How does a binder grip a surface that mixes exposed strand backbone, greasy side chains and charges of both signs? This site on a transposase offers all three, and any polar group that loses its water on binding needs a new partner. The binder here is a nanobody (VHH).

Target sequence, which may be one domain of the transposase: MSKRHILKEVNAKSMCGMEIVVEQIFENIFEKNLASSEIQQNWLPLSKIVISDKVINLDQDNSFAHPRTGKVFKVLNS

Starting nanobody: DVQLQASGGGSVQAGGSLRLSCVASQNILLFEGLGWYRQVPGSQRERVALIINGLFLIAGSVEGRFTISRDNAKNSIYLQMNNLKPEDSAVYYCRAKRGGDYWGQGTQVTVSS

Predicted structure:
Amino acid sequence: MSKRHILKEVNAKSMCGMEIVVEQIFENIFEKNLASSEIQQNWLPLSKIVISDKVINLDQDNSFAHPRTGKVFKVLNS
Amino acid sequence: DVQLQASGGGSVQAGGSLRLSCVASQNILLFEGLGWYRQVPGSQRERVALIINGLFLIAGSVEGRFTISRDNAKNSIYLQMNNLKPEDSAVYYCRAKRGGDYWGQGTQVTVSS
């Protein structure tokens, strides 16, 4: 019943090109593969990251302000 | 002021299971975060599990093998470790956060091939 969550490392980049690694929360989902009719387990990225044991919400463009420095980063979709 | 007592470590063969327990001296609902970390000598501590904001989070590297849980009545958190591998060998620490950090004294997990 309960959905499972994991932390995965993802890259984030500032406007000046600085890259850092942060942990994003992913949620386990089950999707039906219409071609095979099989149910497949996938991991869906949530708009939430964890820095220094704080949950930080991403805005609509996947950006956040770093809690220590205030610098804005955008999580990369790769 | 806050004390954490970790236990449940030991030696086990690869593929085996262990359950770590951590008992807090205060009500665990007062903490912002509760988690399990591990450390191999010469390396920094690595977070393997975290309970925060009602979410139960597992590091991707141990997903499918480790589970974190909480028993509020016993002021305890647990780490269930299944299908253990030699690379899981480390000292495991529980951690509680409320403003500052509070650490347990660690429990050794040794996985032999």

All structures and binding outcomes below come from computational prediction, not from measurement. Residues are numbered sequentially along each chain, without an antibody numbering scheme.

At the start, the binder's Ile58 and Gly60 pair with the target's backbone at His5 and Leu7, while binder Leu57 rests against target His5, Leu7 and Ile25. Binder Tyr37, Arg47 and Arg95 converge on the target's loop residue Asp53.

## Variant 1: G33S

G33S, in CDR1, is predicted to stabilize the complex and becomes the running best. Glycine has no lasting contact here, whereas serine lies against target Asp53 and hydrogen-bonds to it. A small hydroxyl donor suits a carboxylate, which probably explains the gain.

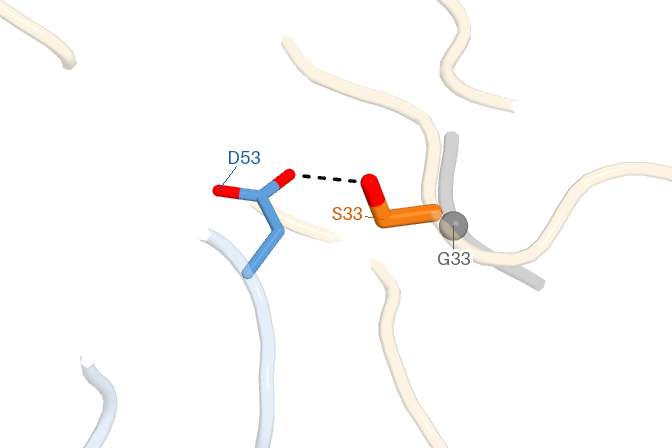
G33S beside target Asp53, with the old residue in gray, the new one in orange and the target in blue. In every panel, a dashed line is a polar contact in that particular model; some don't hold up in repeat predictions, and the text doesn't count them.

## Variant 2: L55W

The calculation favors L55W, in CDR2, and the edit is carried forward. Leucine only grazes target His5 and Ile25, but tryptophan packs against both and reaches Leu46 and Lys48. The broader nonpolar contact apparently outweighs two losses: binder Arg47's salt bridge to target Asp53, and binder Lys97's hydrogen bond to the backbone of target Ser52.

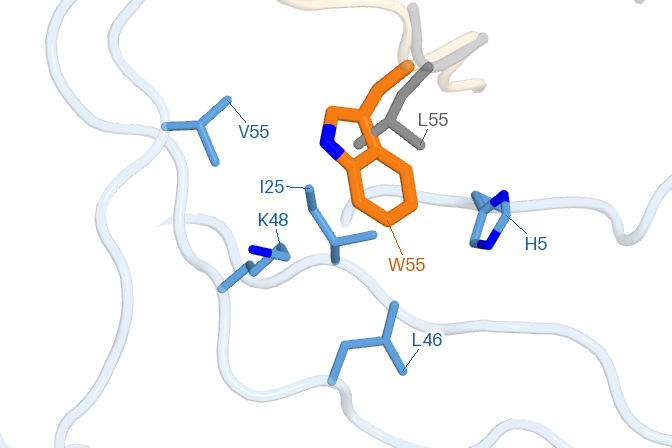
L55W with target His5, Ile25, Leu46, Lys48 and Val55.

## Variant 3: L57H

L57H, in CDR2, is far inferior to the running best by the score. Leucine sits against target His5, Leu7 and Ile25, while the histidine variant cannot be placed reliably. There are thus no new contacts to read, but a polar ring is plausibly a poor match for this largely aliphatic patch.

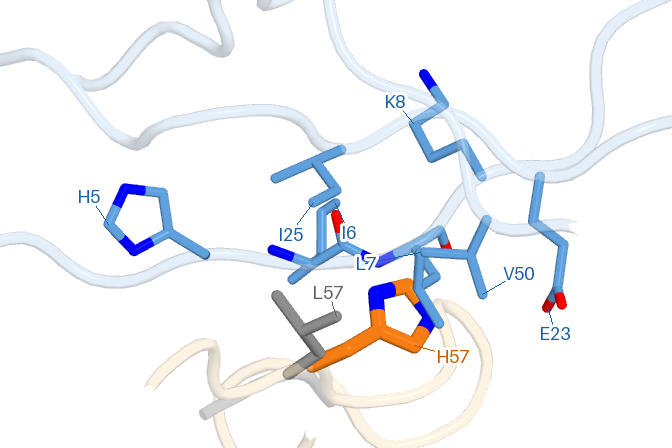
L57H laid onto the earlier design's pose, near target His5, Leu7 and Ile25.

## Variant 4: W55D

W55D is predicted to destabilize the complex severely. Tryptophan covers target His5, Ile25, Leu46 and Lys48, and with aspartate no trustworthy arrangement emerges. A short carboxylate likely gives up that coverage and is costly to bury, even with a lysine nearby.

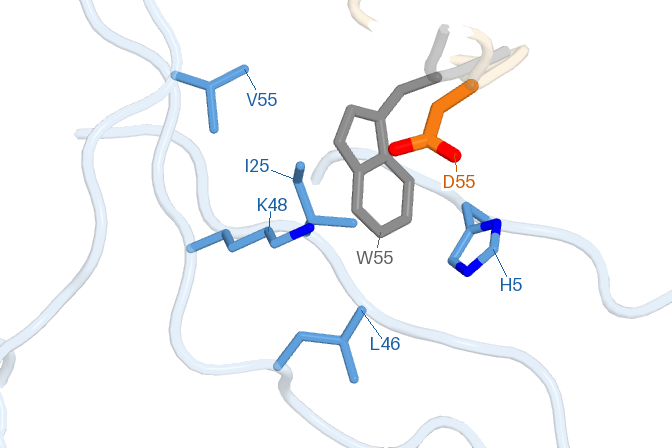
W55D with target His5, Ile25, Leu46 and Lys48.

## Variant 5: R95K

R95K, in CDR3, leaves the score about level and is not adopted. Lysine keeps arginine's salt bridge to target Asp53, and binder Arg47 regains its own. Either cation seems to serve here.

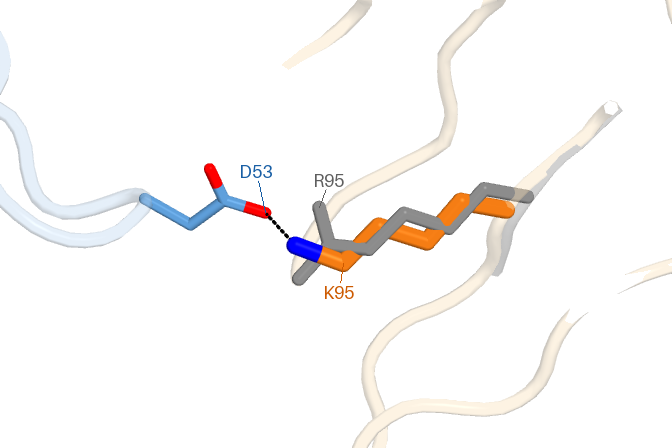
R95K next to target Asp53.

## Variant 6: W55L and K97E

Together, W55L and the CDR3 edit K97E are strongly disfavored by the calculation. Leucine again only brushes target His5 and Ile25, and glutamate lacks lysine's contact with target Asp53. That aspartate changes partners, losing binder Ser33 and Ile52 while gaining Tyr37, Arg47 and Leu50. Undoing the tryptophan gain probably accounts for part of the drop. An acid near Asp53 may add to it, though K97E is not tested alone.

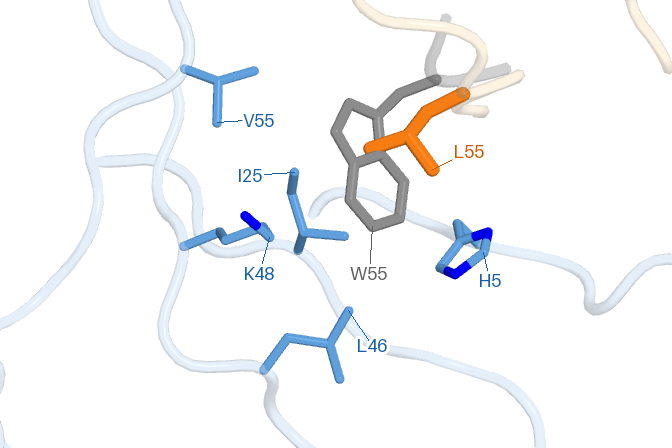
W55L with target His5, Ile25, Leu46 and Lys48.

## Variant 7: I58N

By the score, I58N in CDR2 is inferior to the running best. The hydrogen bonds to target His5 and Leu7 survive, as they involve only main-chain atoms, but binder Glu63 loses its salt bridge to target Arg4. That loss may be responsible, as may asparagine's weaker preference for a strand conformation.

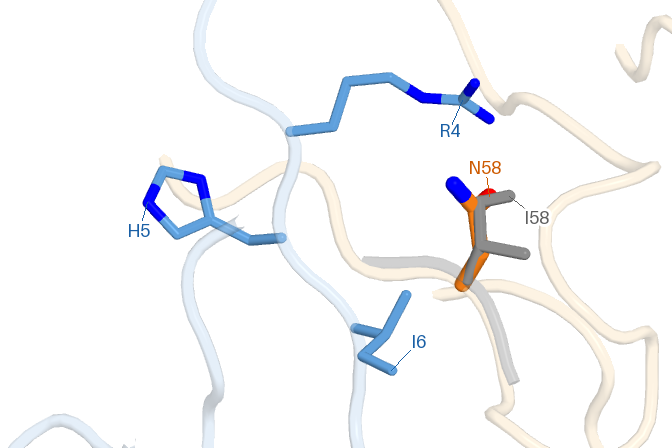
I58N alongside target Arg4, His5 and Ile6.

## Variant 8: L57K

L57K is heavily disfavored by the calculation. Leucine's packing against target His5, Leu7 and Ile25 gives way to a complex of uncertain geometry. The likely trouble is putting a charge on nonpolar surface, which nearby target Glu23 does not appear to offset.

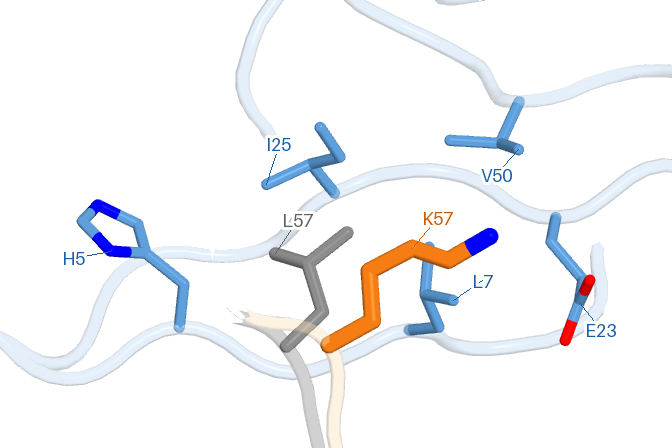
L57K superimposed on the earlier design's pose, with target His5, Leu7, Glu23 and Ile25.

## Variant 9: I58L

I58L is neither favored nor disfavored to any clear degree, so isoleucine stays. Position 58 keeps its backbone pairing with target His5 and Leu7. Binder Gly60 loses its hydrogen bond to Leu7, while binder Glu63 gains packing against target Arg4. Set beside the asparagine result, this suggests that an aliphatic side chain matters more than its exact branching.

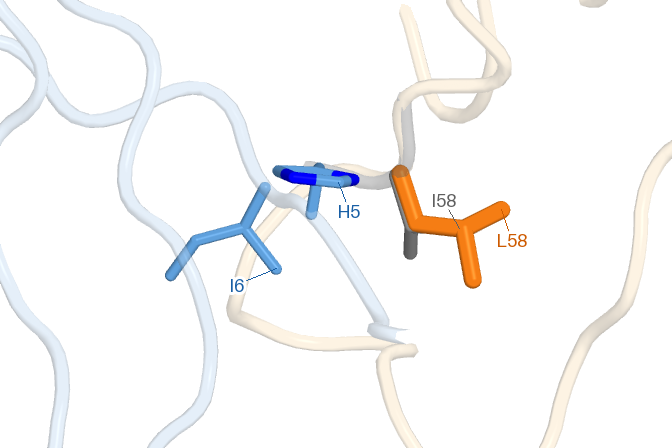
I58L alongside target His5 and Ile6.

## Variant 10: L57V and R95K

Combining L57V with R95K is predicted to destabilize the complex greatly. Valine still touches target His5 and Leu7 but falls short of Ile25. Binder Lys95 and Arg47 both bridge to target Asp53, just as in variant 5. Since R95K alone is about neutral, L57V is the likely cause: position 57 seems to need reach as well as nonpolar character.

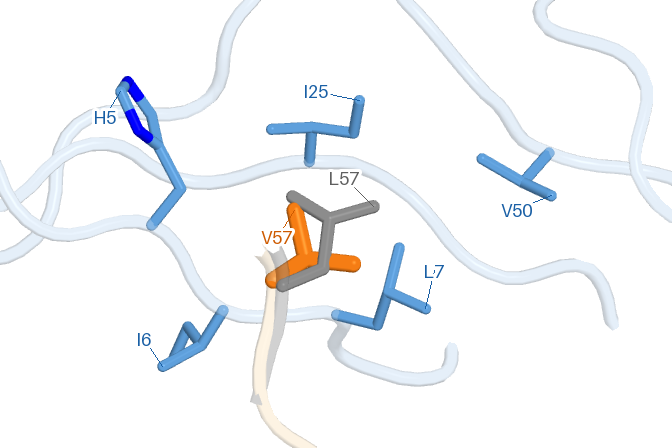
L57V facing target His5, Leu7 and Ile25.

## Variant 11: I52V and D101A

The variant with I52V in CDR2 and D101A in CDR3 is superior by the score, and both edits join the running best. Isoleucine touches target Asp53, Lys54 and Val55, whereas valine keeps only Val55, a residue that binder Asn53 no longer contacts. Meanwhile, binder Arg47 recovers its salt bridge to target Asp53, and binder Lys97 its hydrogen bond to the target's Ser52 backbone.

Position 101 has no persistent target contact before or after. The smaller valine may let polar neighbors settle, or removing a negative charge may ease the approach to Asp53. Neither edit can be credited separately.

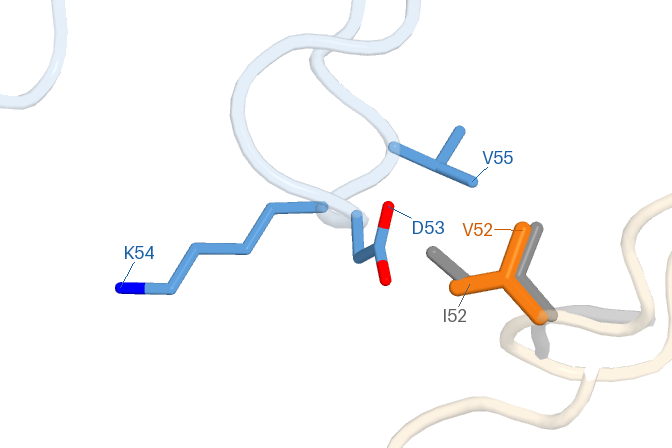
I52V beside target Asp53, Lys54 and Val55.

## Variant 12: F56L

Predicted stability is essentially unchanged by F56L, in CDR2, and phenylalanine is retained. Both side chains merely skim target His5, so there seems little to gain or lose in the swap.

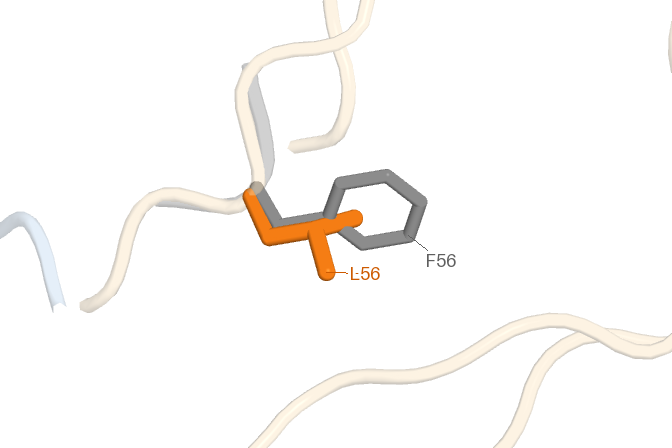
F56L, with no target residue close enough to draw.

## Variant 13: L57Q

The calculation strongly disfavors L57Q. No dependable binding geometry replaces leucine's fit against target His5, Leu7 and Ile25. Glutamine is long enough and uncharged, which points to its polar amide as the probable problem.

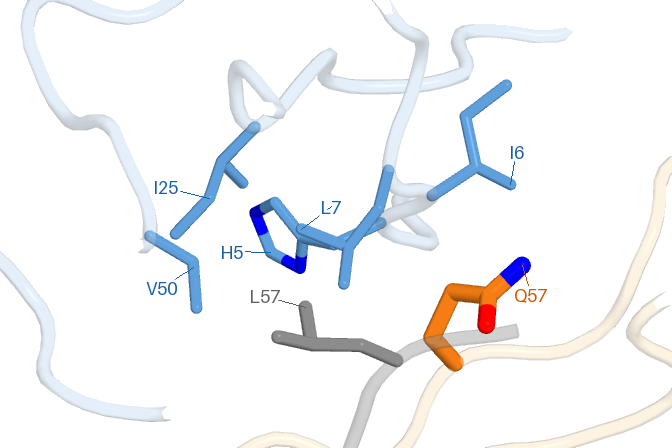
L57Q with target His5, Leu7, Ile25 and Val50.

## Variant 14: L50Y and K97D

Pairing L50Y in CDR2 with K97D gives a variant that is far inferior by the score. Tyrosine packs against target Leu7, where leucine has only glancing contact with Leu7, Val50 and Asp53. Aspartate gives up lysine's hydrogen bond to target Ser52 and puts a negative charge near Asp53, which also loses its bond to binder Ser33. Repulsion is a reasonable explanation and agrees with variant 6, but the bulky tyrosine could share the blame.

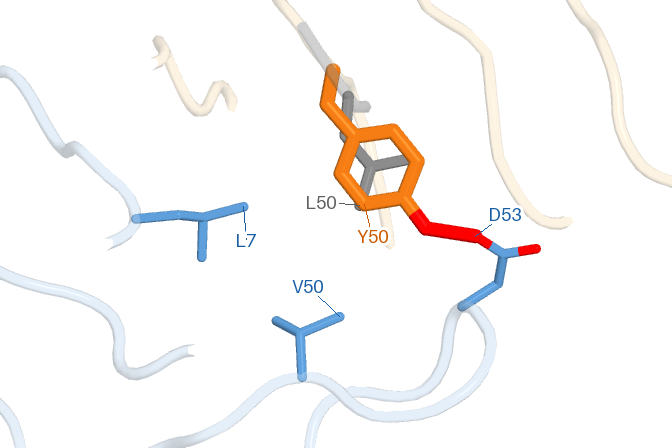
L50Y among target Leu7, Val50 and Asp53.

## Variant 15: S33R

A large destabilization is predicted for S33R. Arginine lies against target Asp53 and Lys54, but it loses serine's hydrogen bond, forms no salt bridge and brings its charge close to that of Lys54. Binder Lys97 also lets go of the target's Ser52 backbone. Crowding and repulsion apparently outweigh any attraction to the aspartate.

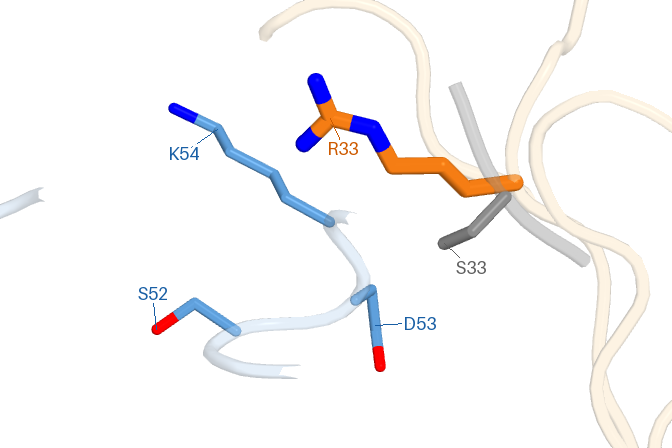
S33R beside target Ser52, Asp53 and Lys54.

## Variant 16: L57N

L57N is sharply disfavored by the calculation. Leucine nestles against target His5, Leu7 and Ile25, while the asparagine variant finds no convincing placement. The two residues are similar in size, so polarity is again the likely fault.

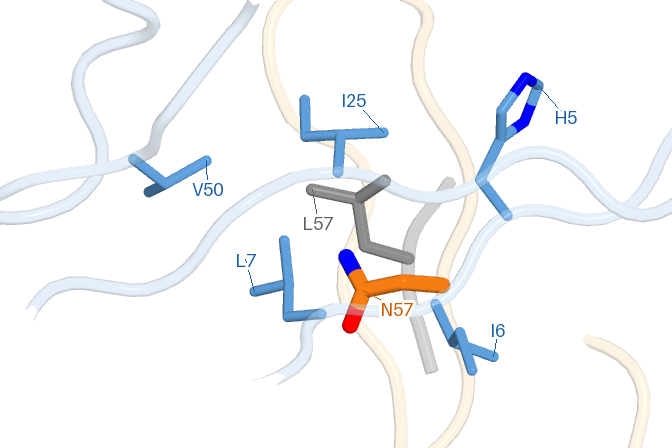
L57N with target His5, Leu7, Ile25 and Val50.

## What this target wants

The overall best is variant 11, which carries G33S, I52V, L55W and D101A. It is far superior to the starting nanobody by the score, and its interface is predicted with confidence.

Final sequence: DVQLQASGGGSVQAGGSLRLSCVASQNILLFESLGWYRQVPGSQRERVALIVNGWFLIAGSVEGRFTISRDNAKNSIYLQMNNLKPEDSAVYYCRAKRGGAYWGQGTQVTVSS

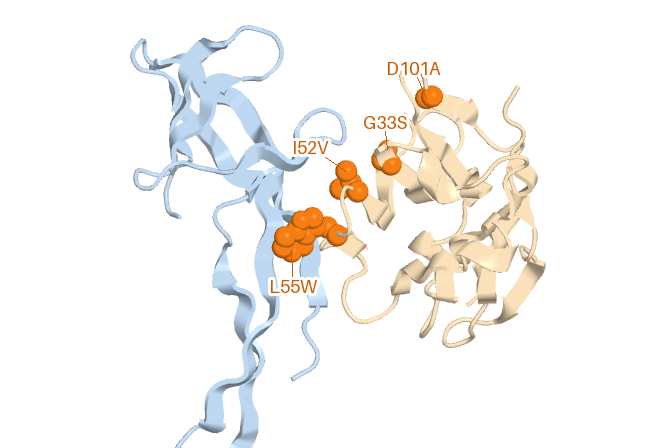
The whole final complex, with the target in pale blue, the binder in pale orange and side chains that differ from the start as orange spheres.

The predictions favor a binder that pairs with the target's strand and covers the nonpolar surface beside it. Binder Ile58 and Gly60 supply the backbone hydrogen bonds, with isoleucine or leucine preferred over asparagine at 58. Position 57 wants leucine against target His5, Leu7 and Ile25, and position 55 does best with tryptophan, whose ring extends to target Leu46 and Lys48.

Around target Asp53, the favored arrangement is a small hydrogen-bond donor at binder position 33, either arginine or lysine at 95, and probably lysine at 97. Binder Arg47 bridges to target Glu23 and Asp53, and binder Glu63 to target Arg4. The binder's Val52 and Ala101 are supported only as a pair.

The predictions argue against polar, charged or shorter side chains at 57, aspartate at 55 and arginine at 33. Acids at 97 also look risky, although both examples come with a second edit.